# Fitting a nanobody to a CBS domain-containing protein

A protein surface that mixes charged side chains, exposed backbone and nonpolar patches poses a chemical problem: a binder must cover the greasy parts while compensating the polar groups it pulls away from water. The surface here belongs to a CBS domain-containing protein from Gammaproteobacteria, and the binder is a nanobody. All structures and effects on binding below are computed, not measured.

Target sequence: MKTLTYVSTKSVNDLTWPTTYDNTNIYSSALSVLTDFQTAGPRVIESNTRADELVQLMKKEHVRMKIVVDTHNHFVGVISLEDLSEDVFIKQVAEGYKRSELMVADLMRPKETLLALSYTSLKNSDIESLLYSQRENTLQHLLVIDEGTKTIRGLISSNDIVRQLRLDVDVAFSSFEHTYHSAILGQKFQSRSLKVA

Starting nanobody: QVQLVESGGGVVQPGRSLRLSCAASGFLVEVYAMGWYRQAPGKQRELVAYILSITGITRYADSVKGRFTISRDNSKNTMYLQMNSLKPEDTAVYYCARLDLARDLVLYWGQGTQVTVSS

Residues are numbered sequentially along each chain, not by an antibody scheme, and belong to the nanobody unless identified as the target's. Each variant is made from, and compared with, the best design so far.

## 1. V31→M

What does V31→M do in CDR1?

Prediction: It is expected to reduce affinity, so the starting design stays. V31 only grazes target D70 and A105, and methionine leaves the model without a reliable binding geometry. Such light contacts do not explain the loss.

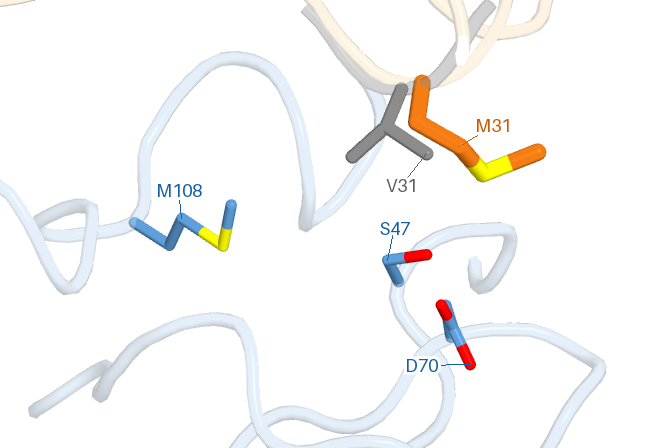
V31→M near target S47, D70 and M108, with the old side chain gray, the new one orange and target residues blue. Each close-up shows one of several predicted models, with close polar atoms joined by dashes; some don't hold up in repeat predictions, and the text doesn't count them.

## 2. L52→R/I57→N

How does CDR2 respond to L52→R/I57→N?

Prediction: The pair is predicted to stabilize the complex greatly, and both mutations are carried forward. Like leucine, R52 lies against target Y97, but it adds a hydrogen bond to target Q92 and a salt bridge to target D106. I57 rested on target E101, whereas N57 only brushes that residue and target Y97. Arginine's new polar contacts are a plausible cause, though the two mutations are not separated.

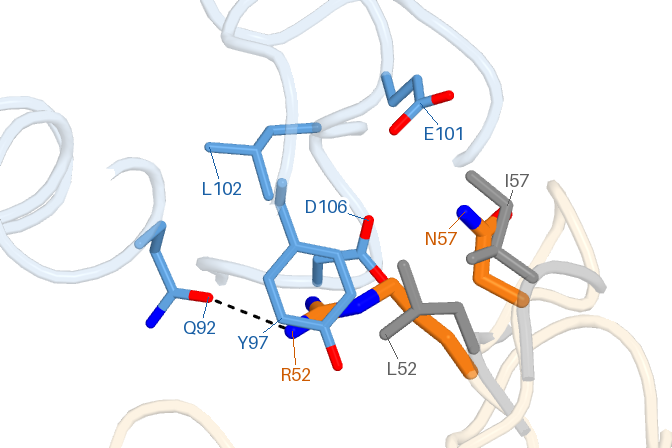
L52→R/I57→N with target Q92, Y97, E101 and D106.

## 3. R103→F

What follows from R103→F in CDR3?

Prediction: The variant is far less likely to bind, by the model, and is dropped. R103 forms a salt bridge with target D83, donates hydrogen bonds to the backbone of target L107 and M108, and lies against target R109 despite their like charges. Phenylalanine cannot supply those polar bonds, which may be why no dependable pose emerges.

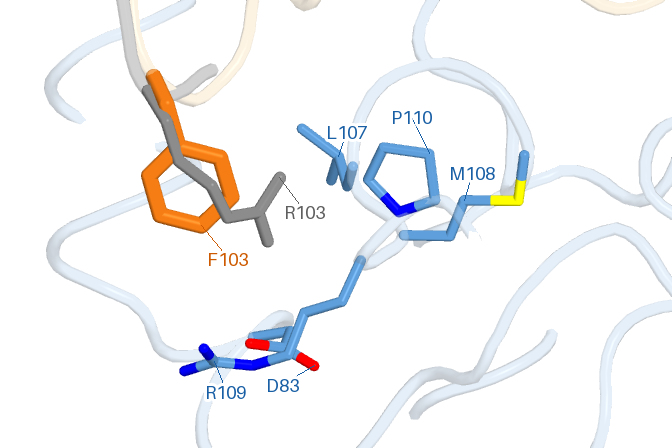
R103→F with target D83, L107, M108 and R109.

## 4. S53→Y

How does S53→Y fare in CDR2?

Prediction: It is predicted to impair binding severely, so serine stays. S53 hydrogen-bonds to target D106, while the tyrosine variant cannot be placed with confidence. Both side chains carry a hydroxyl, suggesting that the ring is too bulky here.

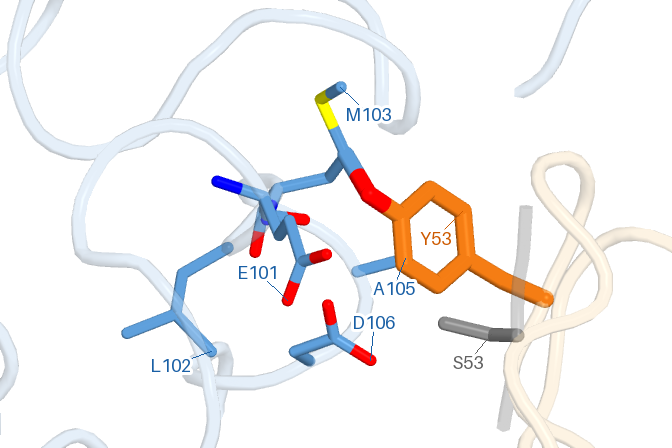
S53→Y with target M103, A105 and D106.

## 5. R52→K/D100→N

What happens when R52→K/D100→N alters CDR2 and CDR3 together?

Prediction: The pair is expected to reduce affinity sharply and is not kept. K52 still touches target Y97, but trades the bonds to target Q92 and D106 for a salt bridge to target E101. N100 keeps aspartate's contact with target P110 and adds a hydrogen bond to the backbone of target M108. Elsewhere, N57 gains a hydrogen bond to target E101 and I54 loses contact with target A105. Lysine may be unable to span the partners of arginine's broad guanidinium group, but neither mutation can be blamed alone.

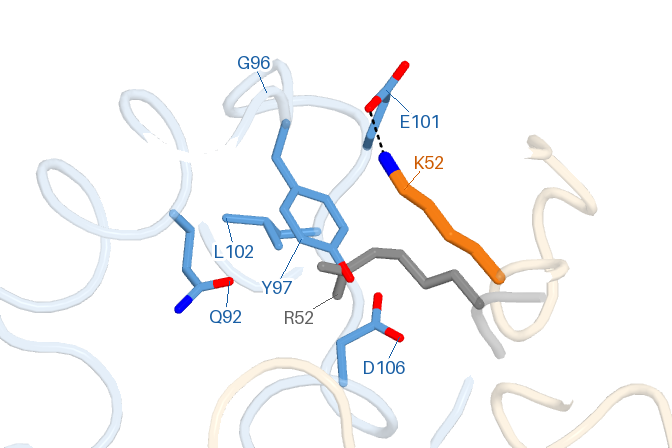
R52→K with target Q92, Y97, E101 and D106.

## 6. R103→W

What does an indole ring do in CDR3, through R103→W?

Prediction: It is predicted to destabilize the complex greatly, and arginine remains. No reliable pose is found. Tryptophan can donate a hydrogen bond but is uncharged, so it probably cannot replace arginine's hold on target D83 and the nearby backbone.

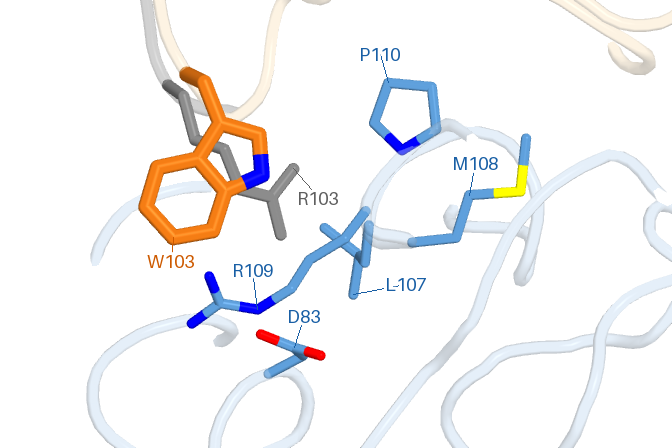
R103→W with target D83, L107, M108 and R109.

## 7. R103→W/L107→V

How does the CDR3 combination R103→W/L107→V compare?

Prediction: The model finds it far less likely to bind, and neither mutation is retained. Besides removing arginine, it shortens the leucine that rests on target P110, and its placement is uncertain. R103→W alone brings a large predicted loss, so valine's effect cannot be read here.

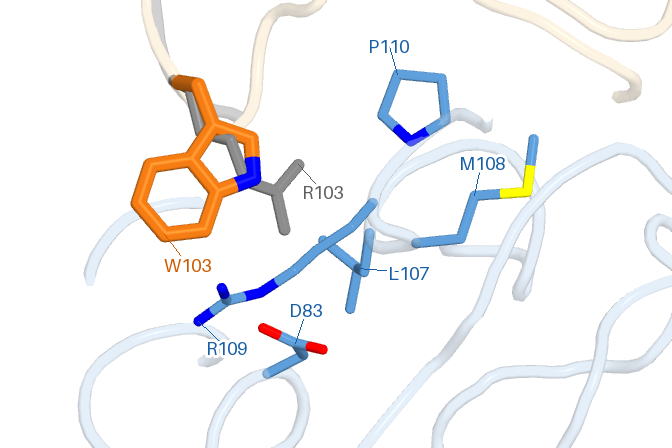
R103→W with target D83, M108, R109 and P110.

## 8. L107→K

What is the effect of L107→K in CDR3?

Prediction: Lysine is expected to reduce affinity greatly, so leucine stays. The nanobody's L107 meets the nonpolar ring of target P110, and the variant has no convincing pose. Holding a charge against that ring would plausibly cost hydration with little in return.

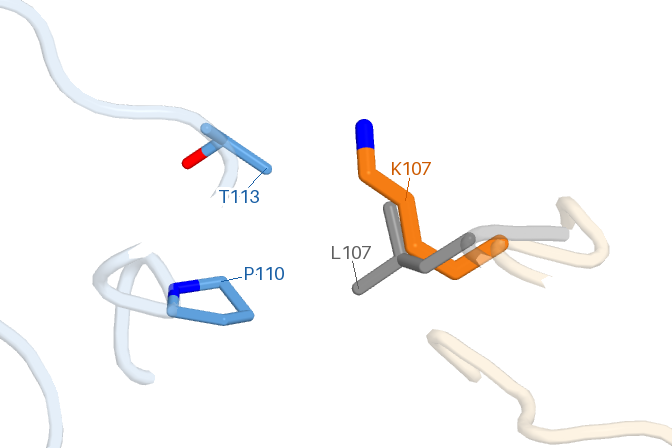
L107→K with target P110 and T113.

## 9. L28→V/N57→K

What comes of L28→V/N57→K, in CDR1 and CDR2?

Prediction: Modelled binding is about the same, and the pair is not adopted. L28 contacts target H72, whereas V28 only skims target D70. K57 turns asparagine's glancing contacts with target Y97 and E101 into closer packing, with a salt bridge to the latter. Gain and loss may cancel, or both may be minor.

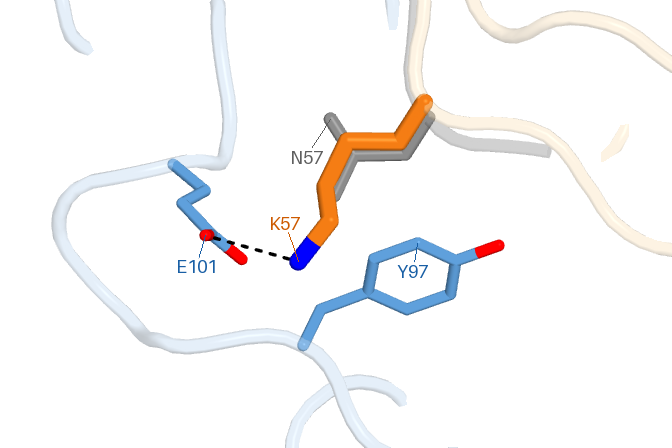
N57→K with target Y97 and E101.

## 10. Y108→D

How does Y108→D in CDR3 affect the complex?

Prediction: Expected affinity hardly changes, and tyrosine stays. Y108 leans on target E112, while aspartate makes no lasting contact. That glutamate instead gains a hydrogen bond from Y32 and packing from R98, which may compensate.

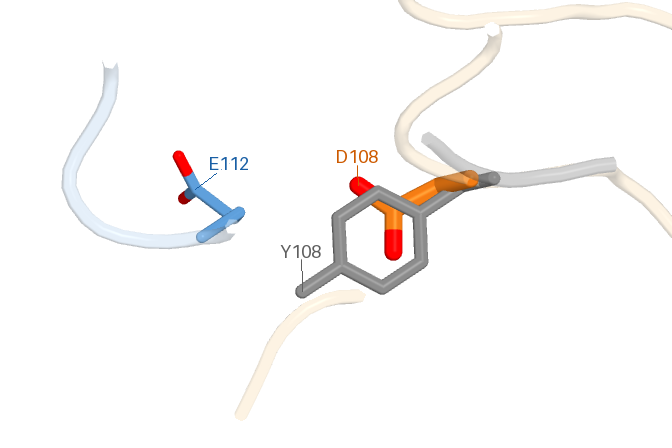
Y108→D with target E112.

## 11. I54→Y

What does I54→Y do in CDR2?

Prediction: It is predicted to improve binding and is carried forward. I54 touches target N48, M103 and A105. Tyrosine gives up the methionine contact, keeps the others, and both packs against and hydrogen-bonds to target S47. Y108 also gains a hydrogen bond to target E112. A ring with a polar tip seems to suit this partly polar patch.

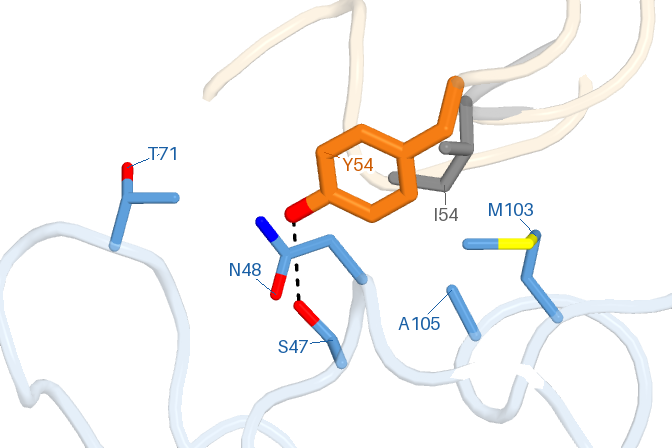
I54→Y with target S47, N48, M103 and A105.

## 12. R103→D

What happens when R103→D reverses a charge in CDR3?

Prediction: The reversal is predicted to destabilize the complex severely and is discarded. No trustworthy pose results. Aspartate cannot donate arginine's hydrogen bonds to the target backbone, and target D83 would probably repel it.

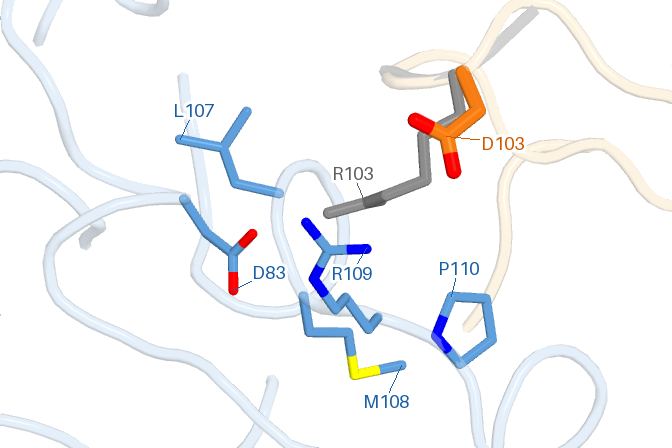
R103→D, laid onto the earlier design's pose, with target D83, L107, M108 and R109.

## 13. S53→P

How does S53→P fare in CDR2?

Prediction: Proline is expected to enhance affinity and joins the best design so far. Serine's hydrogen bond to target D106 gives way to packing against target A105 and D106, while D104 loses its salt bridge to target K91. The compact ring may fit where tyrosine's does not, and may also stiffen the loop.

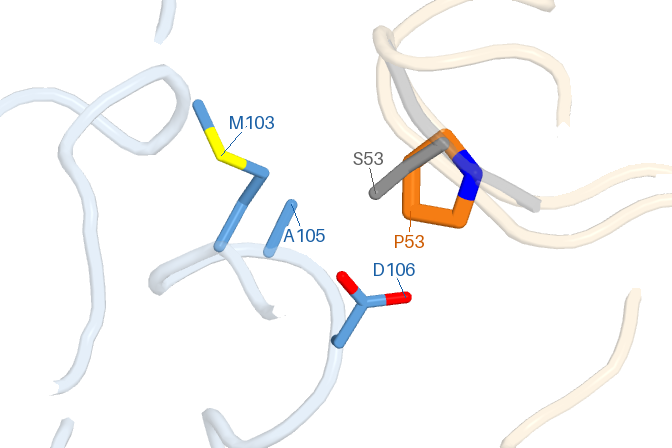
S53→P with target M103, A105 and D106.

## 14. R103→V

What does a small branched side chain do in CDR3, through R103→V?

Prediction: By the model, this variant is much less likely to bind, and it is set aside. Valine makes no persistent contact with the target. It appears too short and nonpolar to engage target D83 or the backbone that arginine reaches.

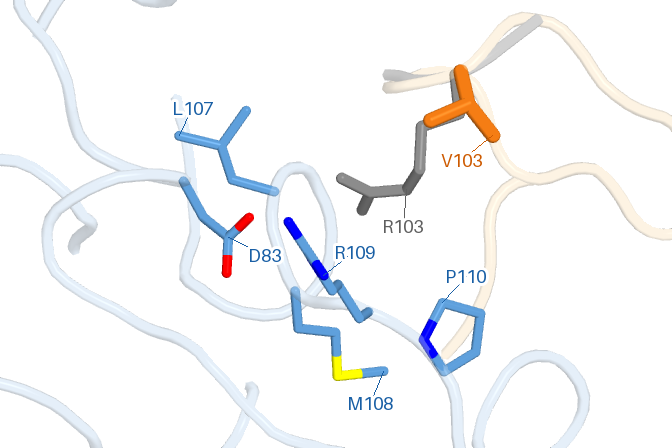
R103→V with target D83, L107, M108 and R109.

## 15. R103→W

How does R103→W behave with P53 and Y54 now present?

Prediction: It is again predicted to impair binding greatly, so R103 stays. Tryptophan now settles against target R109, but lacks the bonds to target D83 and the backbone of target L107 and M108. Packing alone seems insufficient here.

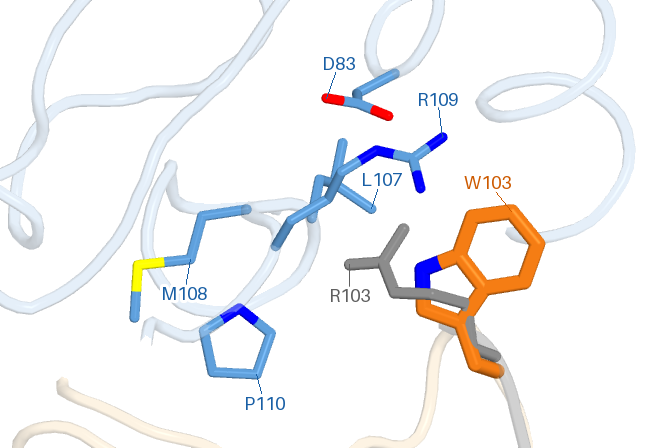
R103→W with target D83, L107, M108 and R109.

## 16. R98→N

What follows from R98→N, at another CDR3 arginine?

Prediction: Computed stability is roughly unchanged, and R98 is retained. Its salt bridge to target E112 dwindles to a faint contact with asparagine. Y32 leaves target M108 and replaces Y108 as a hydrogen-bond partner of target E112, while L28 and V31 pick up contacts with target D70 and V76, respectively. These shifts may offset the lost bridge.

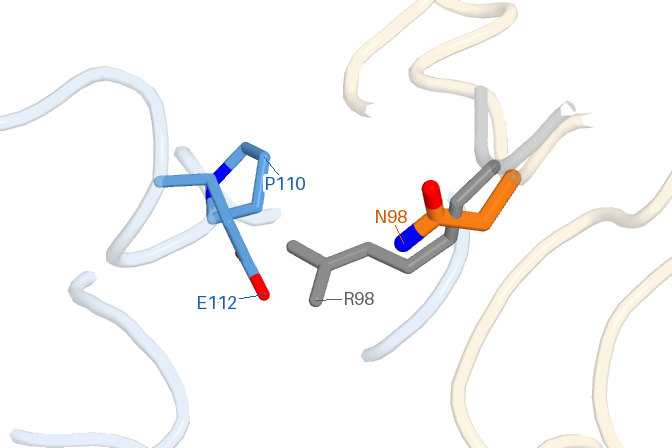
R98→N with target P110 and E112.

## 17. R59→A

What is the effect of trimming a CDR2 side chain with R59→A?

Prediction: The variant is about as likely to bind, by the model, and is not taken forward. R59 hydrogen-bonds to the backbone of target E95 and to target Y97, against which it also lies. Alanine keeps none of this, so the contacts do not explain the tolerance.

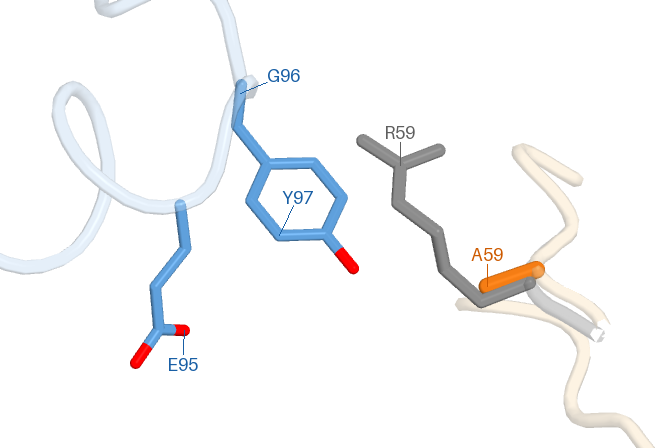
R59→A with target E95, G96 and Y97.

## 18. T55→F

How does CDR2 respond to T55→F?

Prediction: Affinity is expected to stay much the same, and threonine remains. T55 rests on target M103, whereas phenylalanine meets target E101, apparently an even exchange.

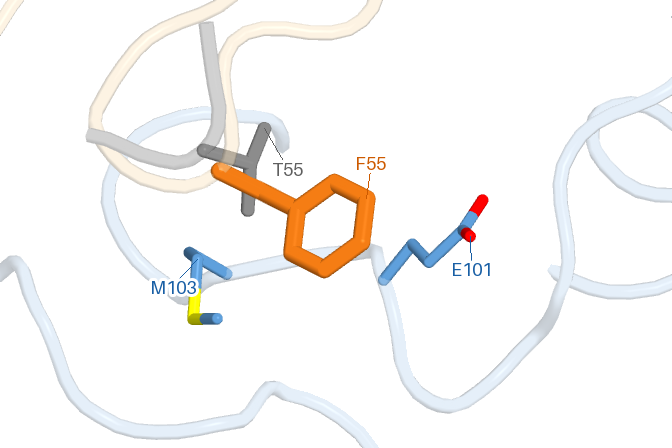
T55→F with target E101 and M103.

## What this target wants from a binder

The best design overall carries L52→R/S53→P/I54→Y/I57→N. It is predicted to bind far better than the start, and its interface is modelled with confidence.

Its sequence: QVQLVESGGGVVQPGRSLRLSCAASGFLVEVYAMGWYRQAPGKQRELVAYIRPYTGNTRYADSVKGRFTISRDNSKNTMYLQMNSLKPEDTAVYYCARLDLARDLVLYWGQGTQVTVSS

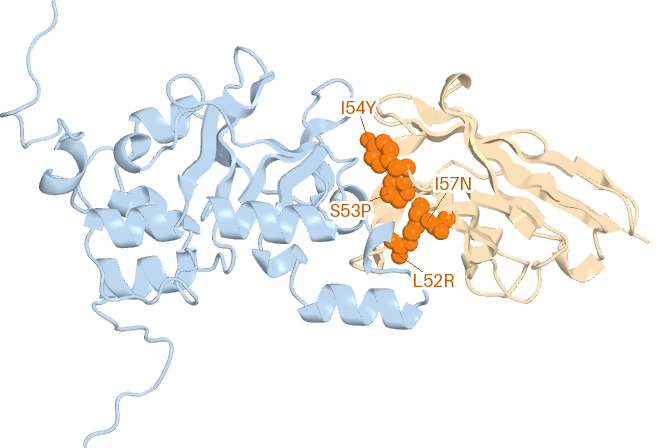
The whole final complex, with the target pale blue, the nanobody pale orange and side chains that differ from the start as orange spheres.

In CDR3, the predictions favor arginine at 103, which reaches target D83 and the backbone of target L107 and M108. They also favor nonpolar leucine at nanobody position 107, against target P110.

In CDR2, they favor arginine at 52, linking target Q92, Y97 and D106, although this position only ever changes alongside another. Beside it, they prefer compact proline at 53 and tyrosine at 54, which offers packing and a hydrogen bond at target S47.

Positions 55, 59, 98 and 108 tolerate the substitutions tried, as do 28 and 57 when changed together, so a modelled salt bridge or hydrogen bond need not be essential. The predictions argue against methionine at 31, a bulky aromatic ring at 53, lysine at 107, the pair R52→K/D100→N and, most consistently, aromatic, small nonpolar or acidic replacements for R103.